A nanobody against the carrier domain of Gibberella zeae nonribosomal peptide synthetase 4

Target sequence: TDTTFVGQLLRKIWASVLRIPDESKLSGRSFISLGGDSIMAMQVMSRCRDHSIQLTMRDIMSGKSISDLVTLIEKEG

Starting nanobody: QVQLVETGGGSVQAGDSLTLSCAASERLSNIAAEGWYRQVPGKEREPVAALDYLLGRINYADSVEGRFTISRDNAKNTMYLRMSSLKPEDTAVYYCAADVDDDDGWVFDYWGQGTQVTVSS

A model of the two together, with the target as the first chain:
């Protein structure tokens, strides 16, 4: 489980957008494998932007887990 | 310095139709994606519709599917959102957004300033 600020934020955003209230079910899974689609990904992108975090459509739809995305975001910044 | 400008907003009655236009200040080549968001004051901005040219998809939010149509006229360099059967719940500031293909991924880099749509019952 990722305990960083970014990791906690992404888990909250994904849980809300995907309508999966149990955040433990997100671990190790990709947005797509959890049922995410492009319109949901746009909502993720918009919420991340509100927190000054930039993720592309490819980042979200590419099969990366939240842990992978946290690594990507924190390396950039 | 590409800027997007929305036009076509205004006040209408419930059940009416309205078409929003989004024009770029310069012709955009290789558009990767474009779409519309909306924001009700005091609420979070939400996606409405998108044309995703990299994945070849058109997506709509559940709340507008069947009533709104996103399209593009390349000859006019303009994207449209045709809104029919408007409801008071559609009242919001509408923003268009776009990205051009730089390297297979997209994120909306270009945004409009917004246009108000008000739907009275």
């Amino acid at each position: 489980t990722d305990t960083t600020f970014v990791g906690q934020l992404l888990r909250k955003i994904w849980a809300s957008v995907l309508r999966i209230p149990d955040e433990s079910k997100l671990s190790g899974r990709s947005f797509i494998s959890l049922g995410g689609d492009s319109i949901m990904a746009m909502q993720v992108m918009s919420r991340c932007r509100d927190h000054s975090i930039q993720l592309t459509m490819r980042d979200i739809m590419s099969g990366k887990s939240i842990s992978d995305l946290v690594t990507l975001i924190e390396k950039e910044g | 310095q590409v800027q997007l400008v929305e036009t076509g907003g205004g006040s209408v009655q419930a059940g009416d139709s309205l078409t929003l236009s989004c024009a770029a200040s310069e012709r955009l080549s290789n558009i990767a994606a474009e779409g519309w968001y909306r924001q009700v004051p005091g609420k979070e901005r939400e996606p409405v519709a998108a044309l995703d040219y990299l994945l070849g998809r058109i997506n709509y939010a559940d709340s507008v599917e069947g009533r709104f149509t996103i399209s593009r006229d390349n000859a006019k360099n303009t994207m449209y959102l045709r809104m029919s059967s408007l409801k008071p719940e559609d009242t919001a500031v509408y923003y268009c957004a776009a990205d051009v293909d730089d390297d297979d991924g997209w994120v909306f880099d270009y945004w409009g300033q917004g246009t108000q749509v008000t739907v009275s019952s």

The site is a largely helical face of the target, with three methionines, Met42, Met45 and Met57, among polar and charged neighbors. The binder starts with framework residues against target Ile39, Met42 and Arg47, and CDR3 reaching Met45 and Met57. Numbering is sequential along each chain, not by an antibody scheme.

Every structure and outcome here is a model's prediction, not a laboratory measurement. Each variant is compared with the baseline, the best design so far.

The first mutation is aspartate 52 to valine, in CDR2, where the aspartate grazes target Met57. The prediction is a regression from the baseline. No reliable pose emerges, so contacts cannot explain the loss, though a branched, nonpolar side chain may suit this spot poorly.

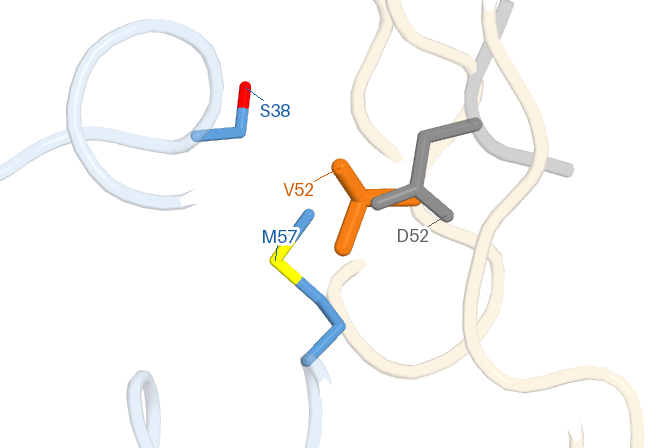
Aspartate 52 to valine near target Ser38 and Met57, with the old side chain gray, the new one orange and target residues blue. In every panel, a dashed line is a polar contact in that particular model; only those that persist from model to model count as bonds in the text.

Tryptophan 106 to phenylalanine shrinks a CDR3 residue that lies against target Met45 and Met57 and shares a backbone hydrogen bond with Met57. It renders the binder neither more nor less potent in the model. Phe106 finds no lasting contact, but the pose shifts and binder Ala33, Asp52 and Leu54 reach the target, perhaps compensating.

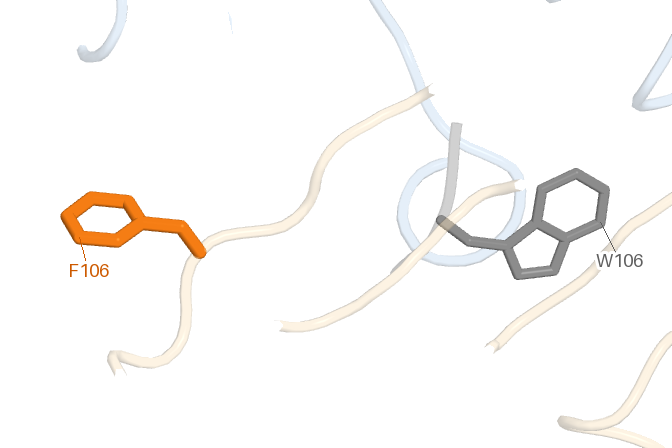
Tryptophan 106 to phenylalanine, with no target residue close enough to draw.

Valine 107 to leucine lengthens the neighboring side chain, which touches target Met45, Gln54 and Thr56. It seems inconsequential for predicted binding. Leu107 loses these contacts, while a shifted pose brings binder Ala33 and Asp99 onto target Met57, apparently an even trade. The starting design remains the baseline.

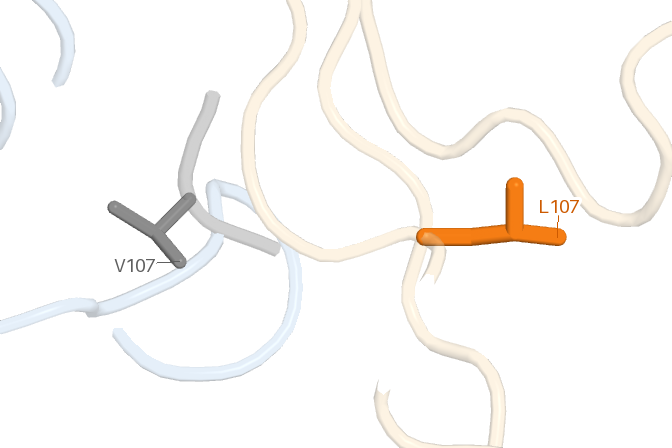
Valine 107 to leucine, with no target residue close enough to draw.

Asparagine 59 to phenylalanine replaces a CDR2 amide resting on target Ile39. The variant behaves as a severely compromised binder in the model, with no dependable pose. A ring might seem a good partner for isoleucine, but there may be too little room.

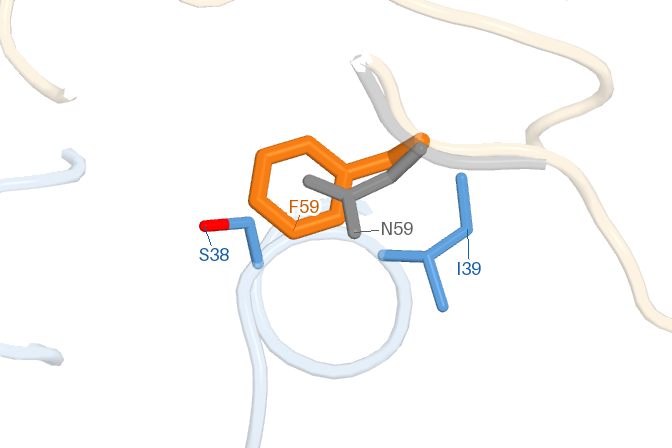
Asparagine 59 to phenylalanine beside target Ser38 and Ile39.

Three CDR3 mutations come together: glycine 105 to aspartate, phenylalanine 108 to glutamine and aspartate 109 to histidine. The glycine skims target Thr56 and Arg58, the phenylalanine contacts Met42, and the aspartate brushes Gln54. With these, the binder is predicted to hold the target far less firmly. The pose is uncertain, and no single mutation can be blamed.

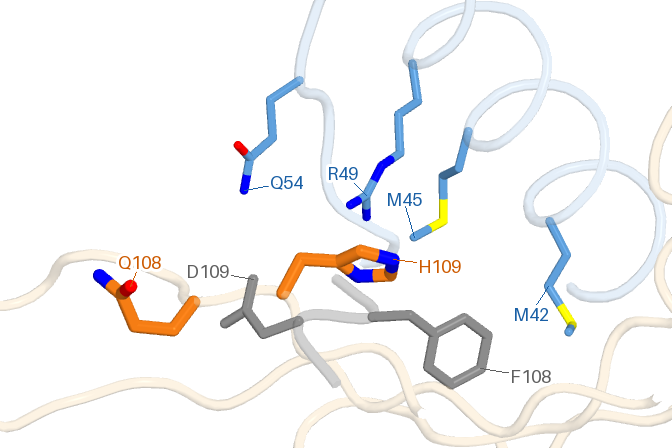
Aspartate 109 to histidine and phenylalanine 108 to glutamine, with target Met42, Met45, Arg49 and Gln54.

The next variant combines aspartate 52 to leucine, aspartate 104 to threonine and valine 107 to isoleucine. The aspartates lightly touch target Met57 and Arg58 respectively, and the valine meets Met45, Gln54 and Thr56. The computed result is a large regression, without a credible pose. Removing two acids near a target arginine could contribute, but the effects cannot be separated.

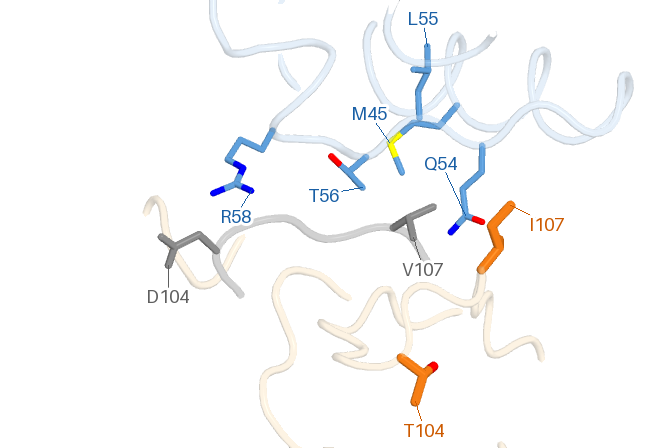
Valine 107 to isoleucine and aspartate 104 to threonine, with target Met45, Gln54, Thr56 and Arg58.

Phenylalanine 108 to glutamate puts a charge where a ring lies on target Met42. This lowers predicted potency. Glu108 only grazes target Gln54, and in the shifted pose binder Trp106 loses its packing and backbone hydrogen bond. The nonpolar ring probably helps seat CDR3 on the methionines.

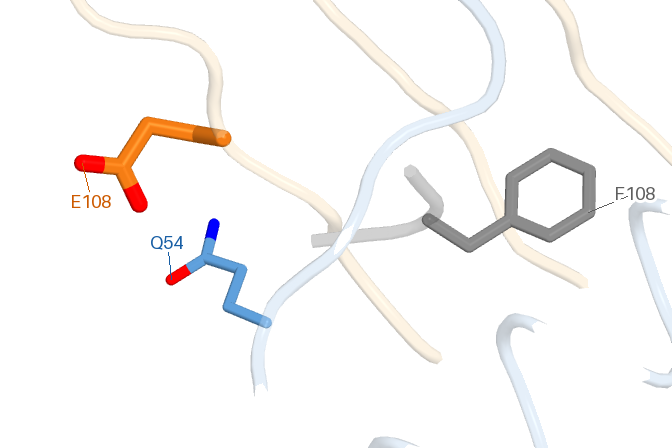
Phenylalanine 108 to glutamate near target Gln54.

Aspartate 109 to glutamate extends an acid that scarcely reaches target Gln54. It appears favorable to predicted binding. Glu109 forms a hydrogen bond with that glutamine, likely because one extra methylene brings the carboxylate within range. This variant becomes the baseline.

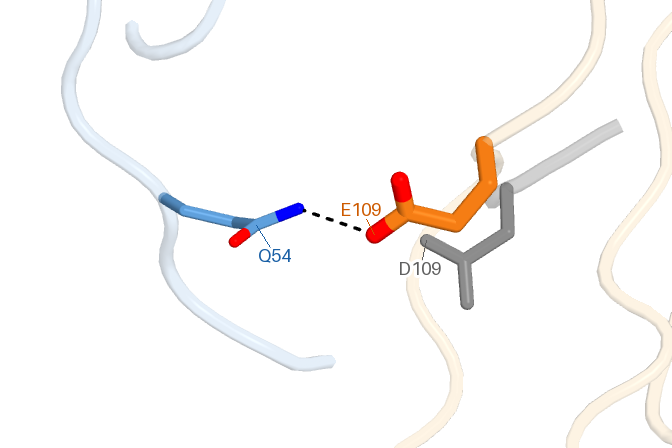
Aspartate 109 to glutamate beside target Gln54.

Leucine 55 to phenylalanine enlarges a CDR2 residue with no lasting target contact. The variant behaves as a much weaker binder in the model. Phe55 does settle against target Met61, so its contacts leave the loss unexplained.

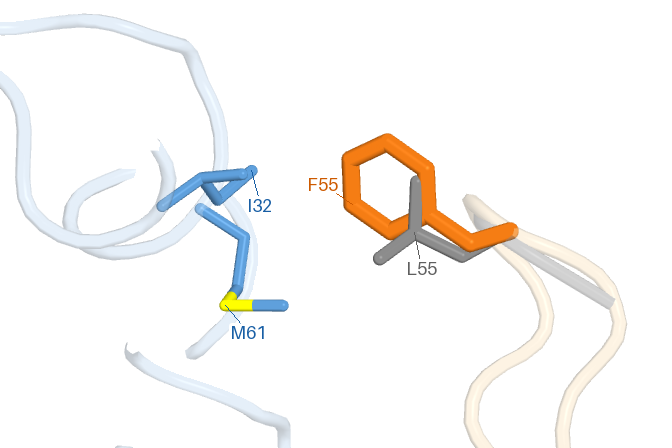
Leucine 55 to phenylalanine with target Ile32 and Met61.

Asparagine 59 to phenylalanine, tryptophan 106 to isoleucine and phenylalanine 108 to tryptophan are made together. In this baseline the asparagine touches target Ile39 and hydrogen-bonds to Ser38, the tryptophan spans all three methionines, and the phenylalanine meets Met42. The binder is expected to hold on far less firmly, and no reliable pose appears. Phe59 was damaging alone, so this says little about the other two.

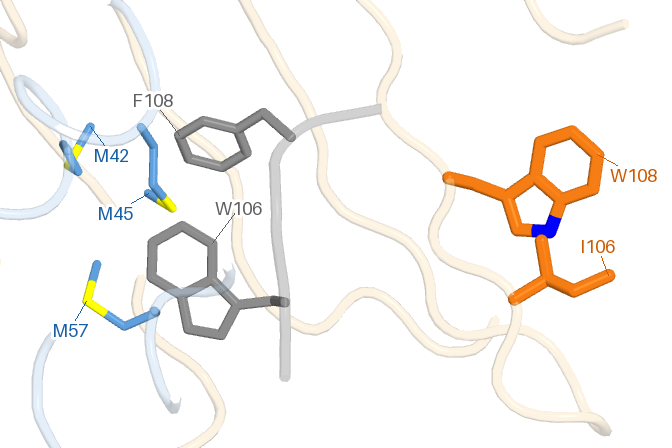
Tryptophan 106 to isoleucine and phenylalanine 108 to tryptophan, with target Met42, Met45 and Met57.

Glycine 105 to alanine adds a methyl where CDR3 skims target Thr56 and Arg58. The prediction falls below the baseline. Ala105 makes no stable contact, and as the pose moves, binder Trp106 leaves target Met45 and binder Arg45 loses its salt bridge to target Asp50. The loop may need glycine's backbone freedom.

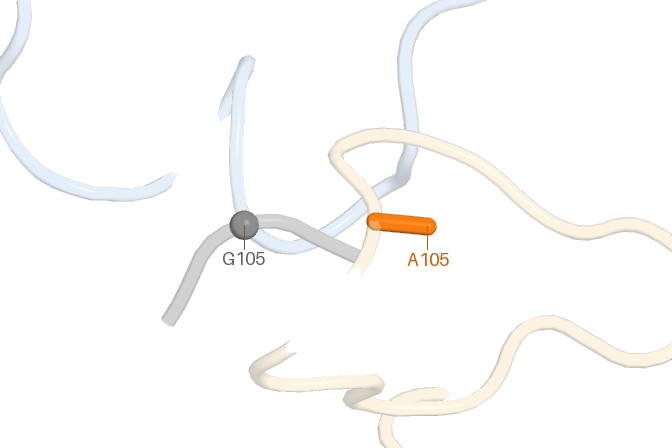
Glycine 105 to alanine, with no target residue close enough to draw.

Valine 107 to asparagine places an amide at a position now touching target Gln54 and Thr56. It makes the binder less potent in the model. Asn107 keeps only Thr56, and binder Arg45 loses its hydrogen bond to target Ser46 and salt bridge to Asp50. The cost may lie in those distant losses.

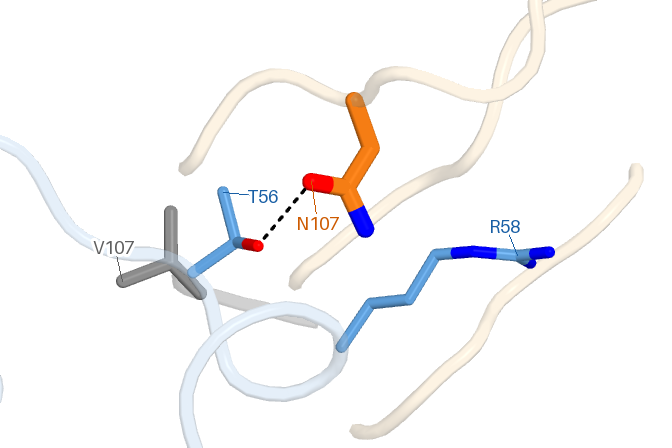
Valine 107 to asparagine near target Thr56 and Arg58.

Leucine 54 to tyrosine changes a CDR2 residue that has no regular partner on the target. The mutation seems to favor predicted binding. Tyr54 both rests on target Arg58 and hydrogen-bonds to it, plausibly because a ring tipped with a hydroxyl suits arginine's long stem and polar groups. Binder Asp104 also gains a backbone hydrogen bond to target Thr56, though Val107 leaves that threonine. Tyr54 joins Glu109 in the baseline.

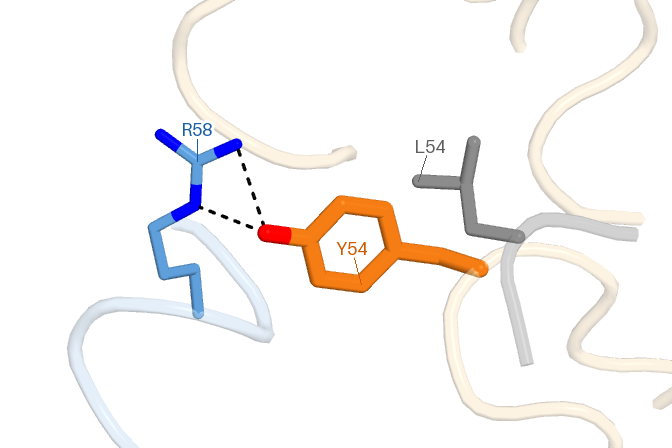
Leucine 54 to tyrosine beside target Arg58.

Next come alanine 33 to valine in CDR1, with aspartate 99 to tyrosine and valine 107 to serine in CDR3. The first two have no consistent target contact, while the valine at 107 now lies against target Met45. The variant behaves as an improved binder in the model. In a shifted pose, Val33 meets target Met42 and Met57, Tyr99 covers Met45 and Met57, and Ser107 touches Thr56. Binder Tyr54 also reaches target Met61. Fuller nonpolar cover of the methionines is a likely reason, although no one mutation can take the credit. All three enter the baseline.

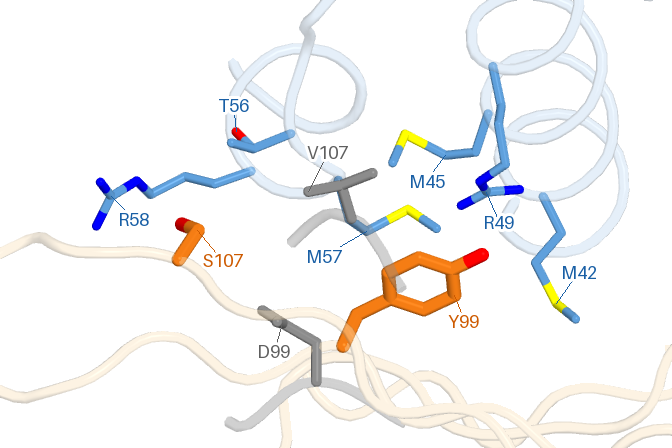
Valine 107 to serine and aspartate 99 to tyrosine, with target Met45, Thr56, Met57 and their neighbors.

Leucine 55 to phenylalanine returns, with the leucine now brushing target Ile32 and Met61. The binder is predicted to hold the target about as firmly as before. Phe55 packs against both residues without clear benefit and is not kept. The contrast with its earlier result suggests that its effect depends on the surrounding design.

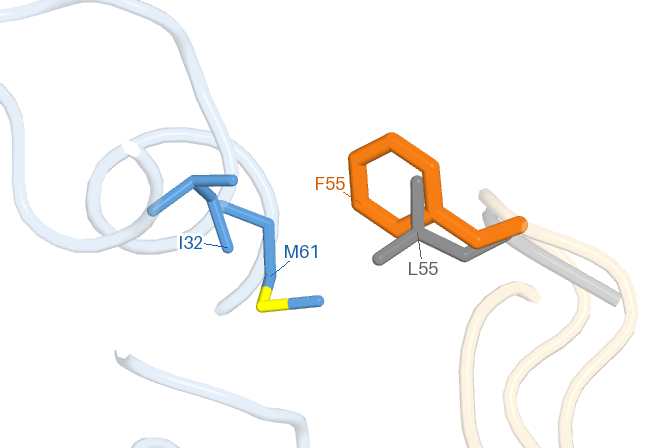
Leucine 55 to phenylalanine beside target Ile32 and Met61.

Aspartate 52 to alanine trims a side chain that now rests on target Ser38. The computed outcome is a large regression. Ala52 hardly reaches the serine, and despite some new contacts elsewhere, binder Gly105 loses its backbone hydrogen bond to target Arg58. Since valine also fared poorly here, the aspartate's polarity or charge may be what matters.

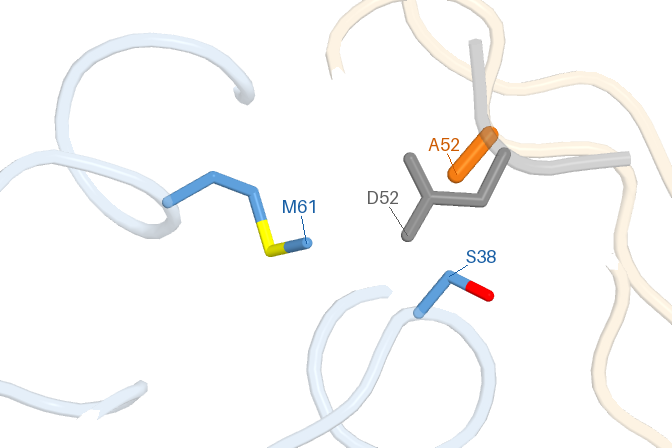
Aspartate 52 to alanine with target Ser38 and Met61.

Tyrosine 99 to isoleucine removes the ring lying across target Met45 and Met57. It renders the binder far less potent in the model, with no trustworthy pose. Being nonpolar is apparently not enough, perhaps because a shorter, branched side chain cannot span both methionines.

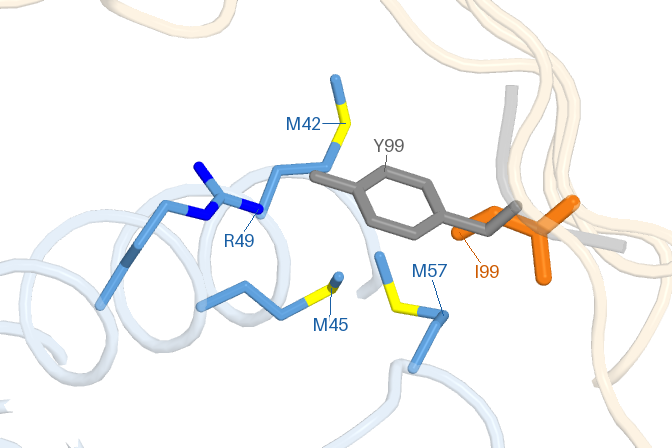
Tyrosine 99 to isoleucine with target Met42, Met45, Arg49 and Met57.

Valine 33 to tyrosine enlarges the residue touching target Met42 and Met57. It seems strongly unfavorable to predicted binding. No convincing pose results, possibly because a ring overfills a space that valine fits.

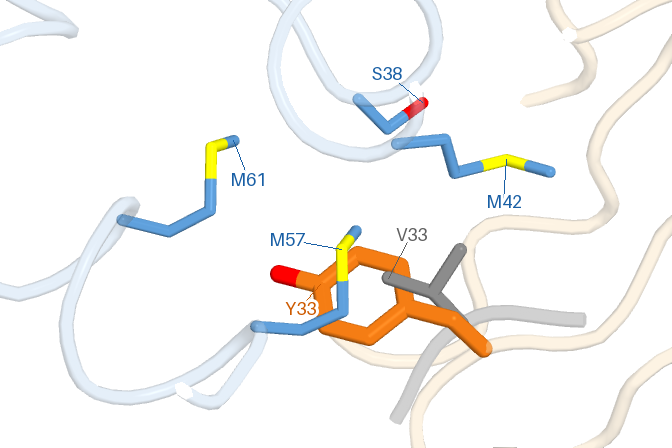
Valine 33 to tyrosine with target Ser38, Met42, Met57 and Met61.

The best design overall carries Val33, Tyr54, Tyr99, Ser107 and Glu109. It is predicted to bind far better than the start, with a confidently modelled interface.

Final nanobody: QVQLVETGGGSVQAGDSLTLSCAASERLSNIAVEGWYRQVPGKEREPVAALDYYLGRINYADSVEGRFTISRDNAKNTMYLRMSSLKPEDTAVYYCAAYVDDDDGWSFEYWGQGTQVTVSS

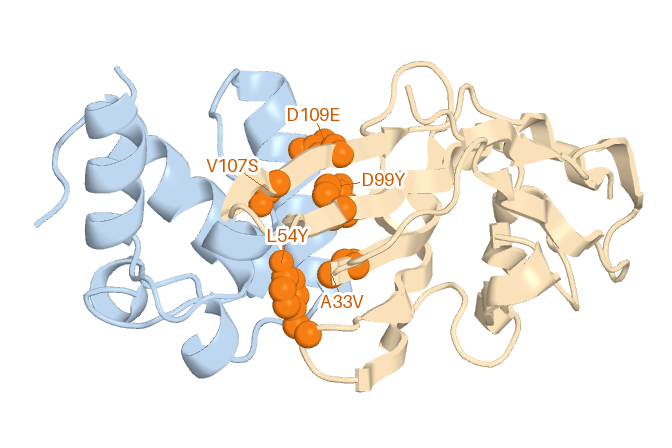
The final complex, with the target pale blue, the binder pale orange and the mutated side chains as orange spheres.

The predictions favor a binder that covers the target's Met42, Met45 and Met57 with well-sized side chains: a small nonpolar one at binder position 33 and an aromatic at 99. Framework Tyr37 and Pro47 add packing on target Met42, and the tyrosine hydrogen-bonds to its backbone.

Around this patch they favor polar partners. In the final model, binder Tyr54 hydrogen-bonds to the backbone of target Arg58 and touches Met61, while binder Asp52 and Asn59 meet target Ser38. Binder Glu44 forms a salt bridge with target Arg47, as does binder Glu109, which first reached Gln54, with target Arg49.

They disfavor bulky rings at binder positions 33 and 59, nonpolar replacements for Asp52, isoleucine at 99, asparagine at 107, an acid in place of Phe108, and even a methyl added to Gly105. An extra contact alone, as Phe55 shows, need not improve predicted binding.